This site on a bacterial Sua5/YciO/YrdC/YwlC family protein mixes greasy and charged chemistry. Its helices present leucine, isoleucine and phenylalanine, while the neighbouring loops carry acids and a lysine. A binder, here a nanobody of 112 residues, has to cover the nonpolar surface without stranding polar groups that would otherwise be solvated by water.

Target sequence: MHTVLLAQTDTTVGFLSQDARKLALIKERPDNKPFIQSFDSLQRYSEMGGRVPQKFKNRVRRSKAKTFVINNRSIRIVSSGEHHHLLKQYGWLYSTSANAKGCAFERGFAQSQADIVVEDSRGLYEGKPSSIYRLNAKQIKRLR

Starting nanobody: EVQLVESGGGLVQAGGSLRLSCVASGIDVEKHTMAWYRQPPGNERDWVATISLIKPGEADSVKGRFTVSRDNAKNTLYLQMNSLEPEDTATYYCWDYRNKIWGQGTLVTVSS

Structure prediction before any mutation:
Amino acid sequence: MHTVLLAQTDTTVGFLSQDARKLALIKERPDNKPFIQSFDSLQRYSEMGGRVPQKFKNRVRRSKAKTFVINNRSIRIVSSGEHHHLLKQYGWLYSTSANAKGCAFERGFAQSQADIVVEDSRGLYEGKPSSIYRLNAKQIKRLR
Amino acid sequence: EVQLVESGGGLVQAGGSLRLSCVASGIDVEKHTMAWYRQPPGNERDWVATISLIKPGEADSVKGRFTVSRDNAKNTLYLQMNSLEPEDTATYYCWDYRNKIWGQGTLVTVSS
Repeated sequence: MHTVLLAQTDTTVGFLSQDARKLALIKERPDNKPFIQSFDSLQRYSEMGGRVPQKFKNRVRRSKAKTFVINNRSIRIVSSGEHHHLLKQYGWLYSTSANAKGCAFERGFAQSQADIVVEDSRGLYEGKPSSIYRLNAKQIKRLR
Repeated sequence: EVQLVESGGGLVQAGGSLRLSCVASGIDVEKHTMAWYRQPPGNERDWVATISLIKPGEADSVKGRFTVSRDNAKNTLYLQMNSLEPEDTATYYCWDYRNKIWGQGTLVTVSS
């Protein structure tokens, strides 16, 4: 999938795609820097080779607006809500905030750079970023 | 120091054309997402067009009439404006998203 979507996520308005290179060009980031990868379920993450210790699976499944750093990958599990419905169509998407680097969200810019605009009843707006946690076999530790 | 210098504005009759230029220094325009904005008299700045590293895009109000482009050899961003209307009267500004730098603007006046 090489389409760039503009949509409201579970945190803020975002650019979403399975094509990380396109997102990197829009954001002016190096191609080798990963974006947050959002999954429609913990099962989807596992099918793609991800691992979460059993004792943390329910915390990850039930998480809201949380990003987990696991083996140097930033991931999010979005198992419910409006954003889940979009993710379910693709299984997973890379995501990043829908703004030029270092700038606030501006609808004109964002629409000009997306191939498809997906708008639900929430509209498109800049929200607060997710919490970030490191997750390994021993613990879940908040990083920010 | 990053500088953006717009030029090419002036007085033109409705239906006419102008090409605006934004000469950049301190950056390579080919490596930056750049934009044109305009400020009609007595109003806020409005987005006109953006050219990113992947594609150009123009506001719906000017789509089909205005085209944003760049010449990397001249380190210059362009706005080609065709079929100008009195409502296009504004000061036009070049913008670099990365450095958050405006040019000083070039005035376009479209008469009936």

Every structure and every effect described here comes from computation, with nothing measured at the bench. Residues are numbered sequentially along each chain, not by an antibody numbering scheme.

In the starting model, the nanobody's CDR1 meets the target's Glu28. CDR2 stretches from the target's Leu25 and Ile26 to its Gln113 and Asp115, and CDR3 reaches its Glu28, Ala100, Gly102 and Phe109. The starting nanobody is the first running best.

## Design 1: position 100

Changing lysine 100 to glycine in CDR3 is predicted to weaken binding. The binder's Lys100 lies against the target's Gly102 and hydrogen bonds to its backbone, whereas glycine only grazes target Lys101 and Cys103. New packing by the binder's Trp95 and Tyr97 apparently cannot make up for this and for a lost contact between binder Leu53 and target Leu25. The lysine probably helps secure this edge of the interface, and it stays.

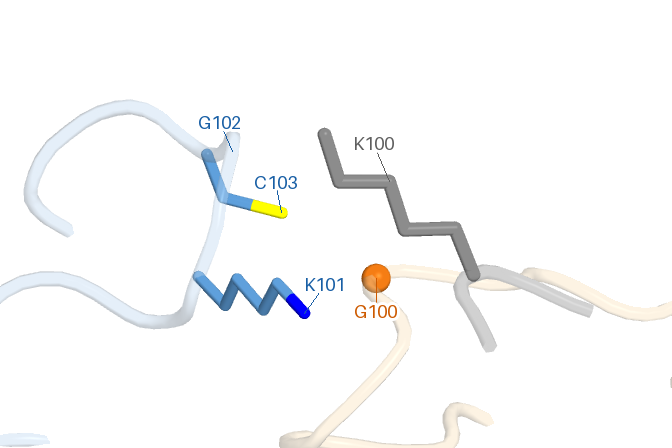
Lysine 100 to glycine near target Lys101, Gly102 and Cys103, with the old side chain in gray, the new one in orange and target residues in blue. The close-ups each come from a single predicted structure, whose polar contacts are dashed; the discussion ignores those that don't recur across predictions.

## Design 2: positions 33 and 53

Threonine 33 to serine in CDR1 and leucine 53 to methionine in CDR2 are together predicted to strengthen binding. Serine keeps the hydroxyl and preserves both the side-chain and backbone hydrogen bonds to target Glu28. Methionine still rests on target Leu25 and also reaches Glu28, plausibly because it is longer and more flexible. The binder's framework Tyr37 loses its packing against target Glu106. Neither change can be credited alone, and both enter the running best.

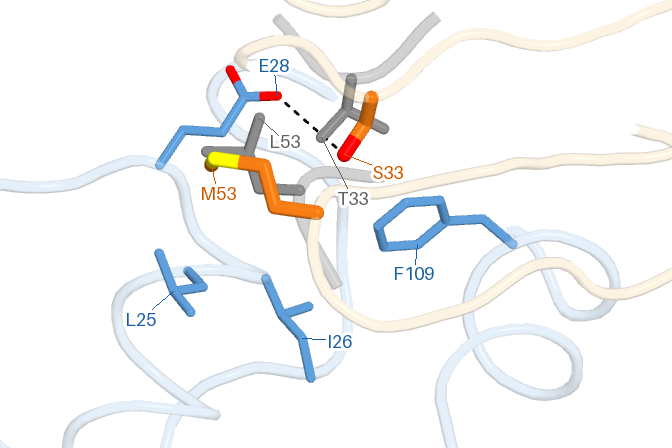
Threonine 33 to serine and leucine 53 to methionine, with target Leu25, Ile26, Glu28 and Phe109.

## Design 3: position 56

With proline 56 to alanine in CDR2, the model predicts stronger binding. Both residues only skim the target's Ser112, so direct contact does not explain the gain. Next door, the binder's Lys55 settles against target Ser112 and Ala114 and gives up its hydrogen bond to the Ala114 backbone. Removing proline's ring may let the loop sit more comfortably. Ala56 is carried forward.

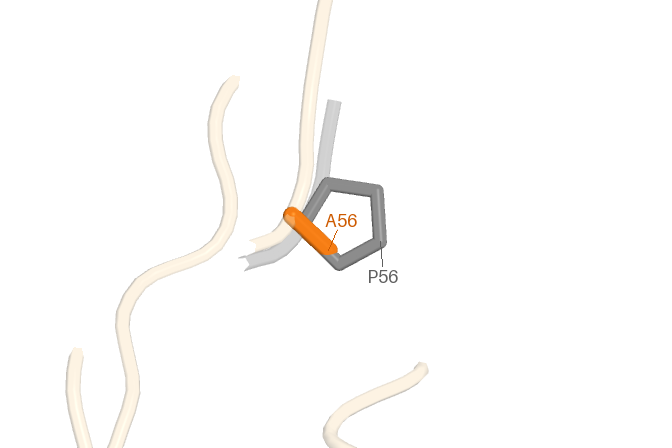
Proline 56 to alanine, with no target residue near enough to be drawn.

## Design 4: position 52

Serine 52 to glycine in CDR2 leaves predicted binding about the same. The serine's hydrogen bond to target Gln113 disappears, while the binder's Lys55 regains its bond to the backbone of target Ala114. The two may offset each other, or the serine's bond may be worth little. The running best keeps Ser52.

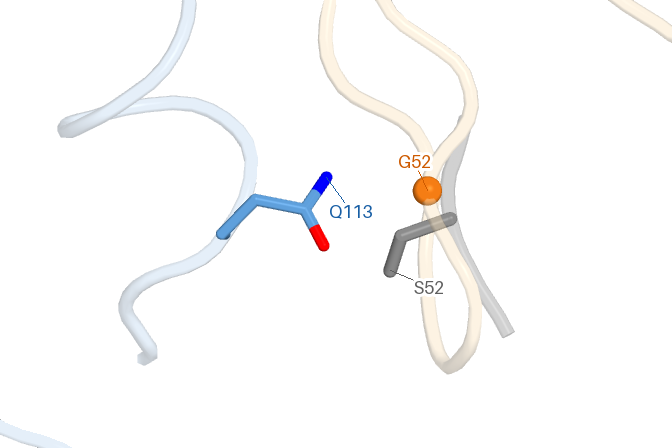
Serine 52 to glycine, beside target Gln113.

## Design 5: position 54

Isoleucine 54 to aspartate, also in CDR2, makes no clear difference to predicted binding. Aspartate keeps the contacts with target Leu25 and Ile26 and adds packing and a salt bridge with target Lys22. Meanwhile, the binder's Lys55 lifts away from target Ser112 and Ala114. The salt bridge may only repay the cost of placing a charge against nonpolar side chains. The change is not kept.

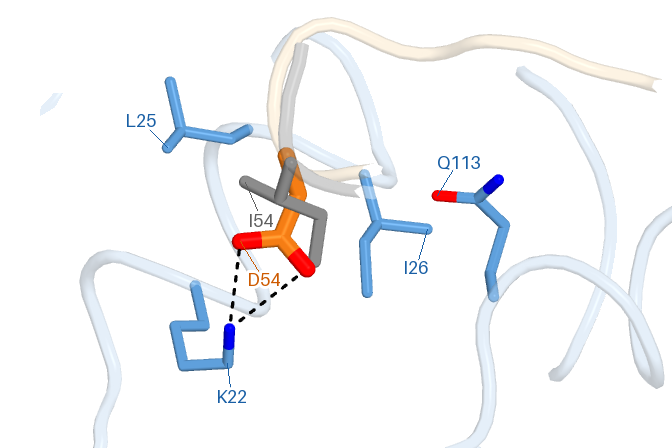
Isoleucine 54 to aspartate, with target Lys22, Leu25, Ile26 and Gln113.

## Design 6: positions 54 and 55

Pairing isoleucine 54 to methionine with lysine 55 to threonine in CDR2 leaves predicted binding essentially level. Methionine covers target Lys22 as well as Leu25 and Ile26. Threonine retains the backbone hydrogen bond and packing with target Gln113, but loses the salt bridge to Asp115 and the contacts with Ser112 and Ala114. That salt bridge looks dispensable in this combination, though a gain at one position could hide a loss at the other. Neither change is carried forward.

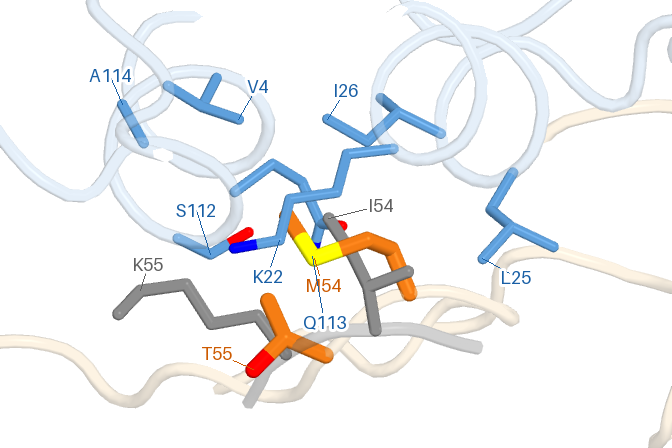
Isoleucine 54 to methionine and lysine 55 to threonine, with target residues including Lys22, Leu25, Ile26, Ser112, Gln113 and Ala114.

## Design 7: position 97

Tyrosine 97 to aspartate in CDR3 is predicted to weaken binding sharply. In the running best, the tyrosine lies against the target's Ala100 and Phe109. With aspartate, the model finds no reliable placement for the nanobody, so new contacts cannot be read. A short, charged side chain is probably a poor substitute for a broad ring on this nonpolar patch. Tyr97 stays.

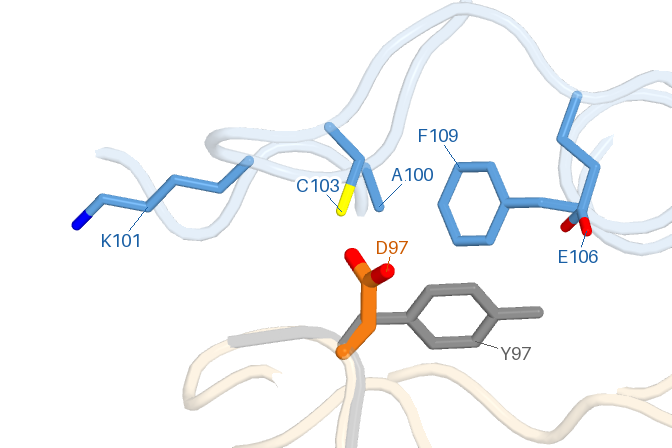
Tyrosine 97 to aspartate, laid onto the earlier design's pose, with target Ala100, Lys101, Cys103, Glu106 and Phe109.

## Design 8: positions 33 and 97

A large drop in predicted binding follows serine 33 to asparagine in CDR1 combined with tyrosine 97 to glutamate in CDR3. Asparagine keeps the backbone hydrogen bond to target Glu28, packs against that residue and bonds to the backbone of target Ile26. Glutamate still touches target Ala100, but loses Phe109 and brings its negative charge close to Glu28. The binder's Tyr37 also loses its hydrogen bond to target Glu106. Glutamate is the likelier cause, although this pair cannot separate the two effects. Both changes are dropped.

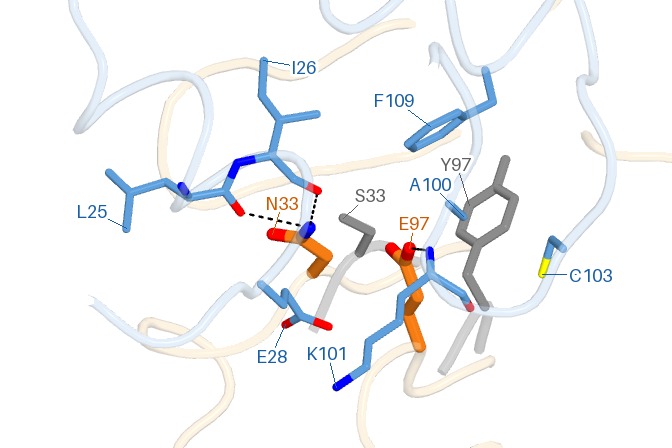
Serine 33 to asparagine and tyrosine 97 to glutamate, with target residues including Ile26, Glu28, Ala100 and Phe109.

## Design 9: position 57

Glycine 57 to serine in CDR2 is expected to weaken binding. Serine packs against target Ser112, which glycine scarcely reaches. However, the binder's Lys55 loses its backbone hydrogen bond to target Gln113 and its packing on Ser112 and Ala114, while regaining the bond to the Ala114 backbone. Even a small side chain may crowd this loop or disfavor a backbone shape that glycine allows. Gly57 remains.

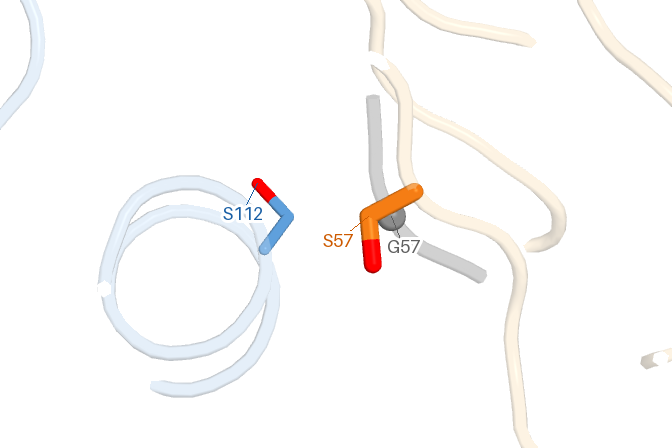
Glycine 57 to serine, beside target Ser112.

## Design 10: position 54

Isoleucine 54 to leucine in CDR2 is predicted to strengthen binding. Leucine holds target Leu25 and Ile26 and extends to Lys22. Nearby, binder Met53 packs against target Glu28, and binder Lys55 trades its packing on target Ser112 and Ala114 for the Ala114 backbone hydrogen bond. Aspartate and methionine also reach Lys22 without a net gain, so that contact alone is not the explanation. Leucine's uncharged, branched shape may simply fit better. Leu54 joins the running best.

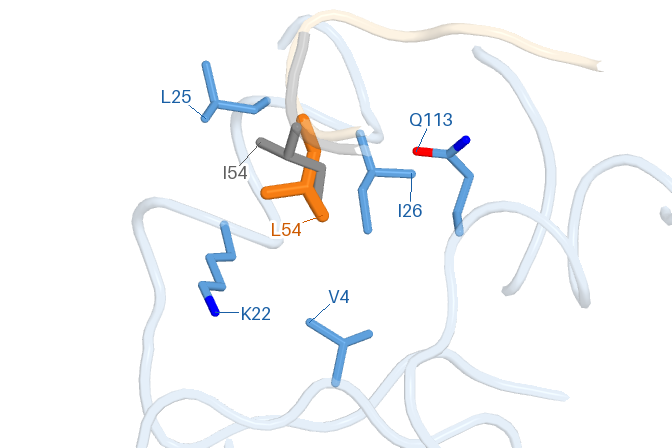
Isoleucine 54 to leucine, with target Val4, Lys22, Leu25, Ile26 and Gln113.

## Design 11: position 54

Predicted binding holds steady with leucine 54 to phenylalanine. The ring keeps target Lys22 and Ile26, gains Val4 and Gln113, and gives up Leu25. There is evidently room in the model for a larger nonpolar group, but it seems to redistribute the packing without improving it. The running best keeps leucine.

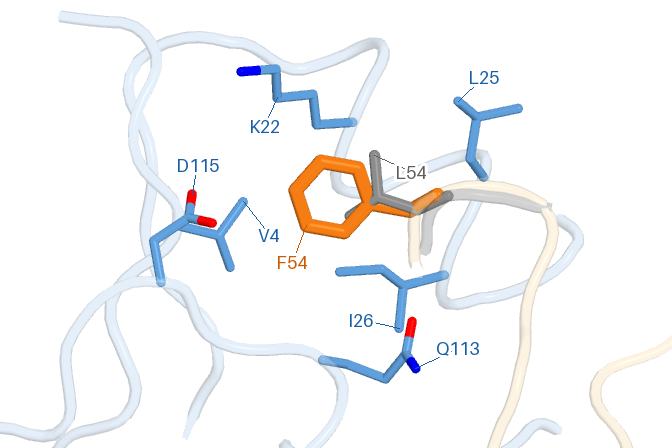
Leucine 54 to phenylalanine, with target Val4, Lys22, Leu25, Ile26, Gln113 and Asp115.

## Design 12: positions 52 and 97

Serine 52 to alanine in CDR2, together with tyrosine 97 to histidine in CDR3, is predicted to weaken binding greatly. Alanine cannot make the serine's hydrogen bond to target Gln113. Histidine keeps target Ala100 and Phe109 but misses Cys103, which tyrosine touches in the current running best. The binder's framework Trp47 also loses target Gln111. Since glycine is tolerated at position 52, suspicion falls on the smaller, more polar ring at 97, though neither change is isolated. Neither is kept.

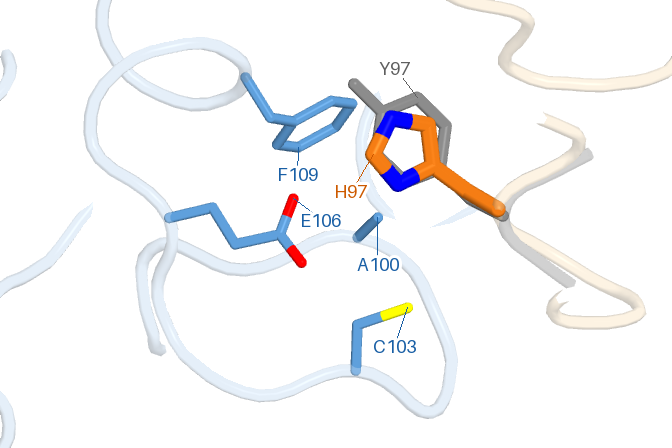
Tyrosine 97 to histidine, with target Ala100, Cys103, Glu106 and Phe109.

## Design 13: position 97

On its own, tyrosine 97 to glutamine brings a steep fall in predicted binding. Glutamine reaches target Ala100 and Phe109 but not Cys103, and binder Trp47 again loses target Gln111. Glutamine is neutral, so charge cannot be the whole problem at this position. Merely touching the patch seems insufficient without tyrosine's broad aromatic face, and the tyrosine stays.

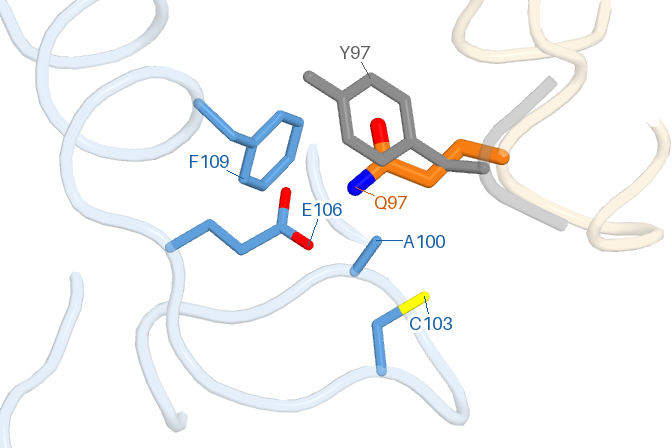
Glutamine in place of tyrosine 97, among target Ala100, Cys103, Glu106 and Phe109.

## Design 14: position 33

Serine 33 to asparagine alone has no appreciable effect on predicted binding. Asparagine keeps the backbone hydrogen bond to target Glu28, swaps the side-chain bond for one to the target's Ile26 backbone, and packs against Glu28 and Phe109. Binder Arg98 gains packing on Glu28 as binder Met53 loses it. This even exchange points to glutamate 97 as the main liability in design 8, although the background differs slightly. Ser33 is retained.

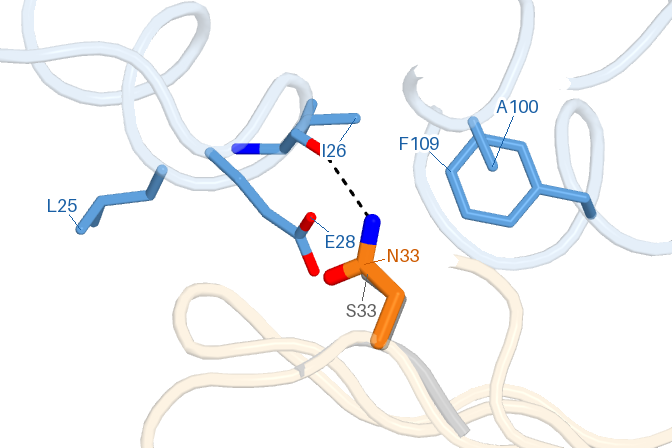
Serine 33 to asparagine, with target Leu25, Ile26, Glu28, Ala100 and Phe109.

## Design 15: positions 32 and 52

Histidine 32 to tyrosine in CDR1 plus serine 52 to leucine in CDR2 is predicted to weaken binding severely. Beforehand, the histidine only brushes target Glu28 and the serine hydrogen bonds to target Gln113. Afterwards, no trustworthy arrangement of the complex emerges. Both replacements are bulkier, so crowding is plausible, but the loss cannot be assigned to either one. The running best is unchanged.

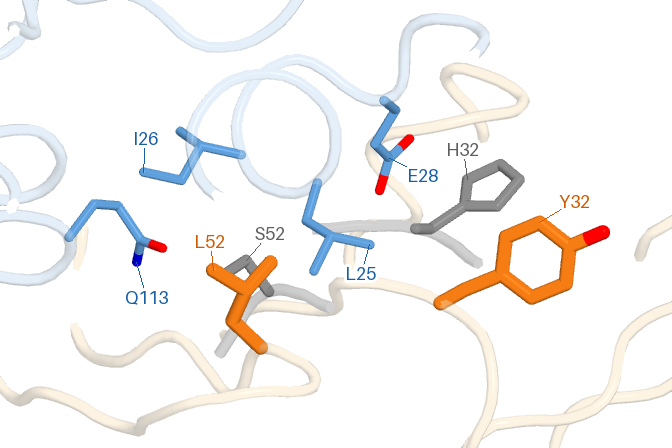
Histidine 32 to tyrosine and serine 52 to leucine, with target Leu25, Ile26, Glu28 and Gln113.

## Design 16: positions 54 and 97

Combining leucine 54 to phenylalanine in CDR2 with tyrosine 97 to methionine in CDR3 gives much weaker predicted binding. Phenylalanine makes the same contacts as in design 11, where it is tolerated, which implicates the methionine. That residue touches target Ala100 and Phe109 but loses Cys103, and binder Trp47 once more loses target Gln111. Nonpolar character alone appears unable to replace tyrosine's size and shape. Both changes are set aside.

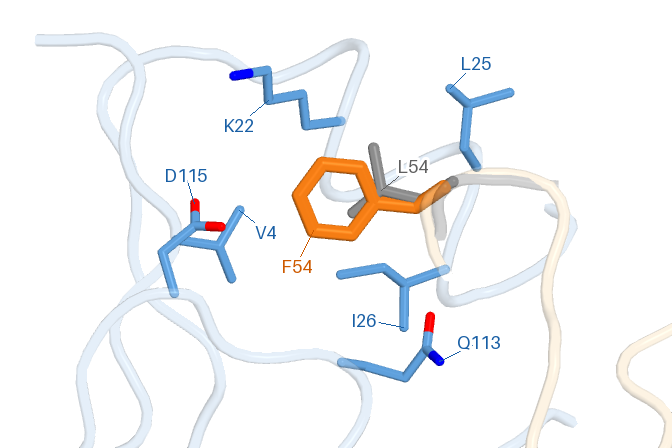
Leucine 54 to phenylalanine, among target Val4, Lys22, Leu25, Ile26, Gln113 and Asp115.

## What this target wants

The overall best is design 10, which carries threonine 33 to serine, leucine 53 to methionine, isoleucine 54 to leucine and proline 56 to alanine. Its interface is modelled with confidence, and it is predicted to bind much more strongly than the starting nanobody.

Final nanobody: EVQLVESGGGLVQAGGSLRLSCVASGIDVEKHSMAWYRQPPGNERDWVATISMLKAGEADSVKGRFTVSRDNAKNTLYLQMNSLEPEDTATYYCWDYRNKIWGQGTLVTVSS

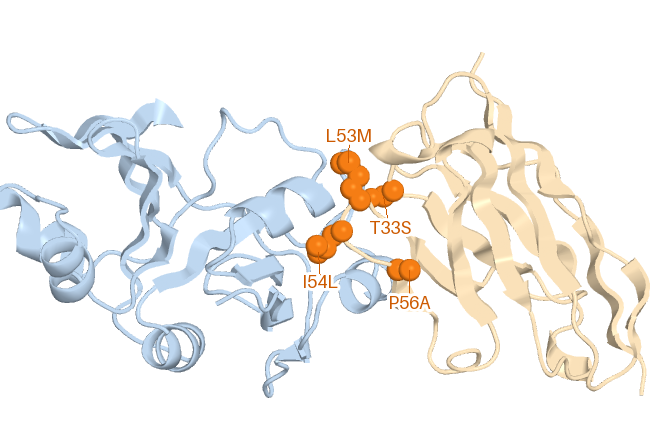
The whole final complex, with the target in pale blue, the binder in pale orange and the side chains that differ from the start as orange spheres.

Above all, the predictions favor tyrosine at binder position 97, against the target's Ala100, Cys103 and Phe109. Every design that replaces it fares far worse, whether the substitute is acidic, polar or flexible and nonpolar. On the helix bearing target Lys22, Leu25 and Ile26, they favor binder Met53 and Leu54, with phenylalanine a comparable option at 54.

Around this packing, the predictions favor a small polar residue at binder position 33 to meet target Glu28, and Lys100 to reach the backbone of target Gly102. Binder Arg98 forms a salt bridge with Glu28, and framework Tyr37 and Trp47 and CDR2's Thr50 contact the target from Glu106 to Ser112, but none of these four is tested by a change.

In the rest of CDR2, the predictions favor a small residue at 52, alanine over proline at 56, and glycine at 57, with Lys55 holding target Gln113 through a backbone hydrogen bond. They argue against replacing Tyr97, stripping the side chain from 100, adding one at 57, or enlarging 32 and 52 together. An extra contact or salt bridge is not by itself a sign of stronger predicted binding.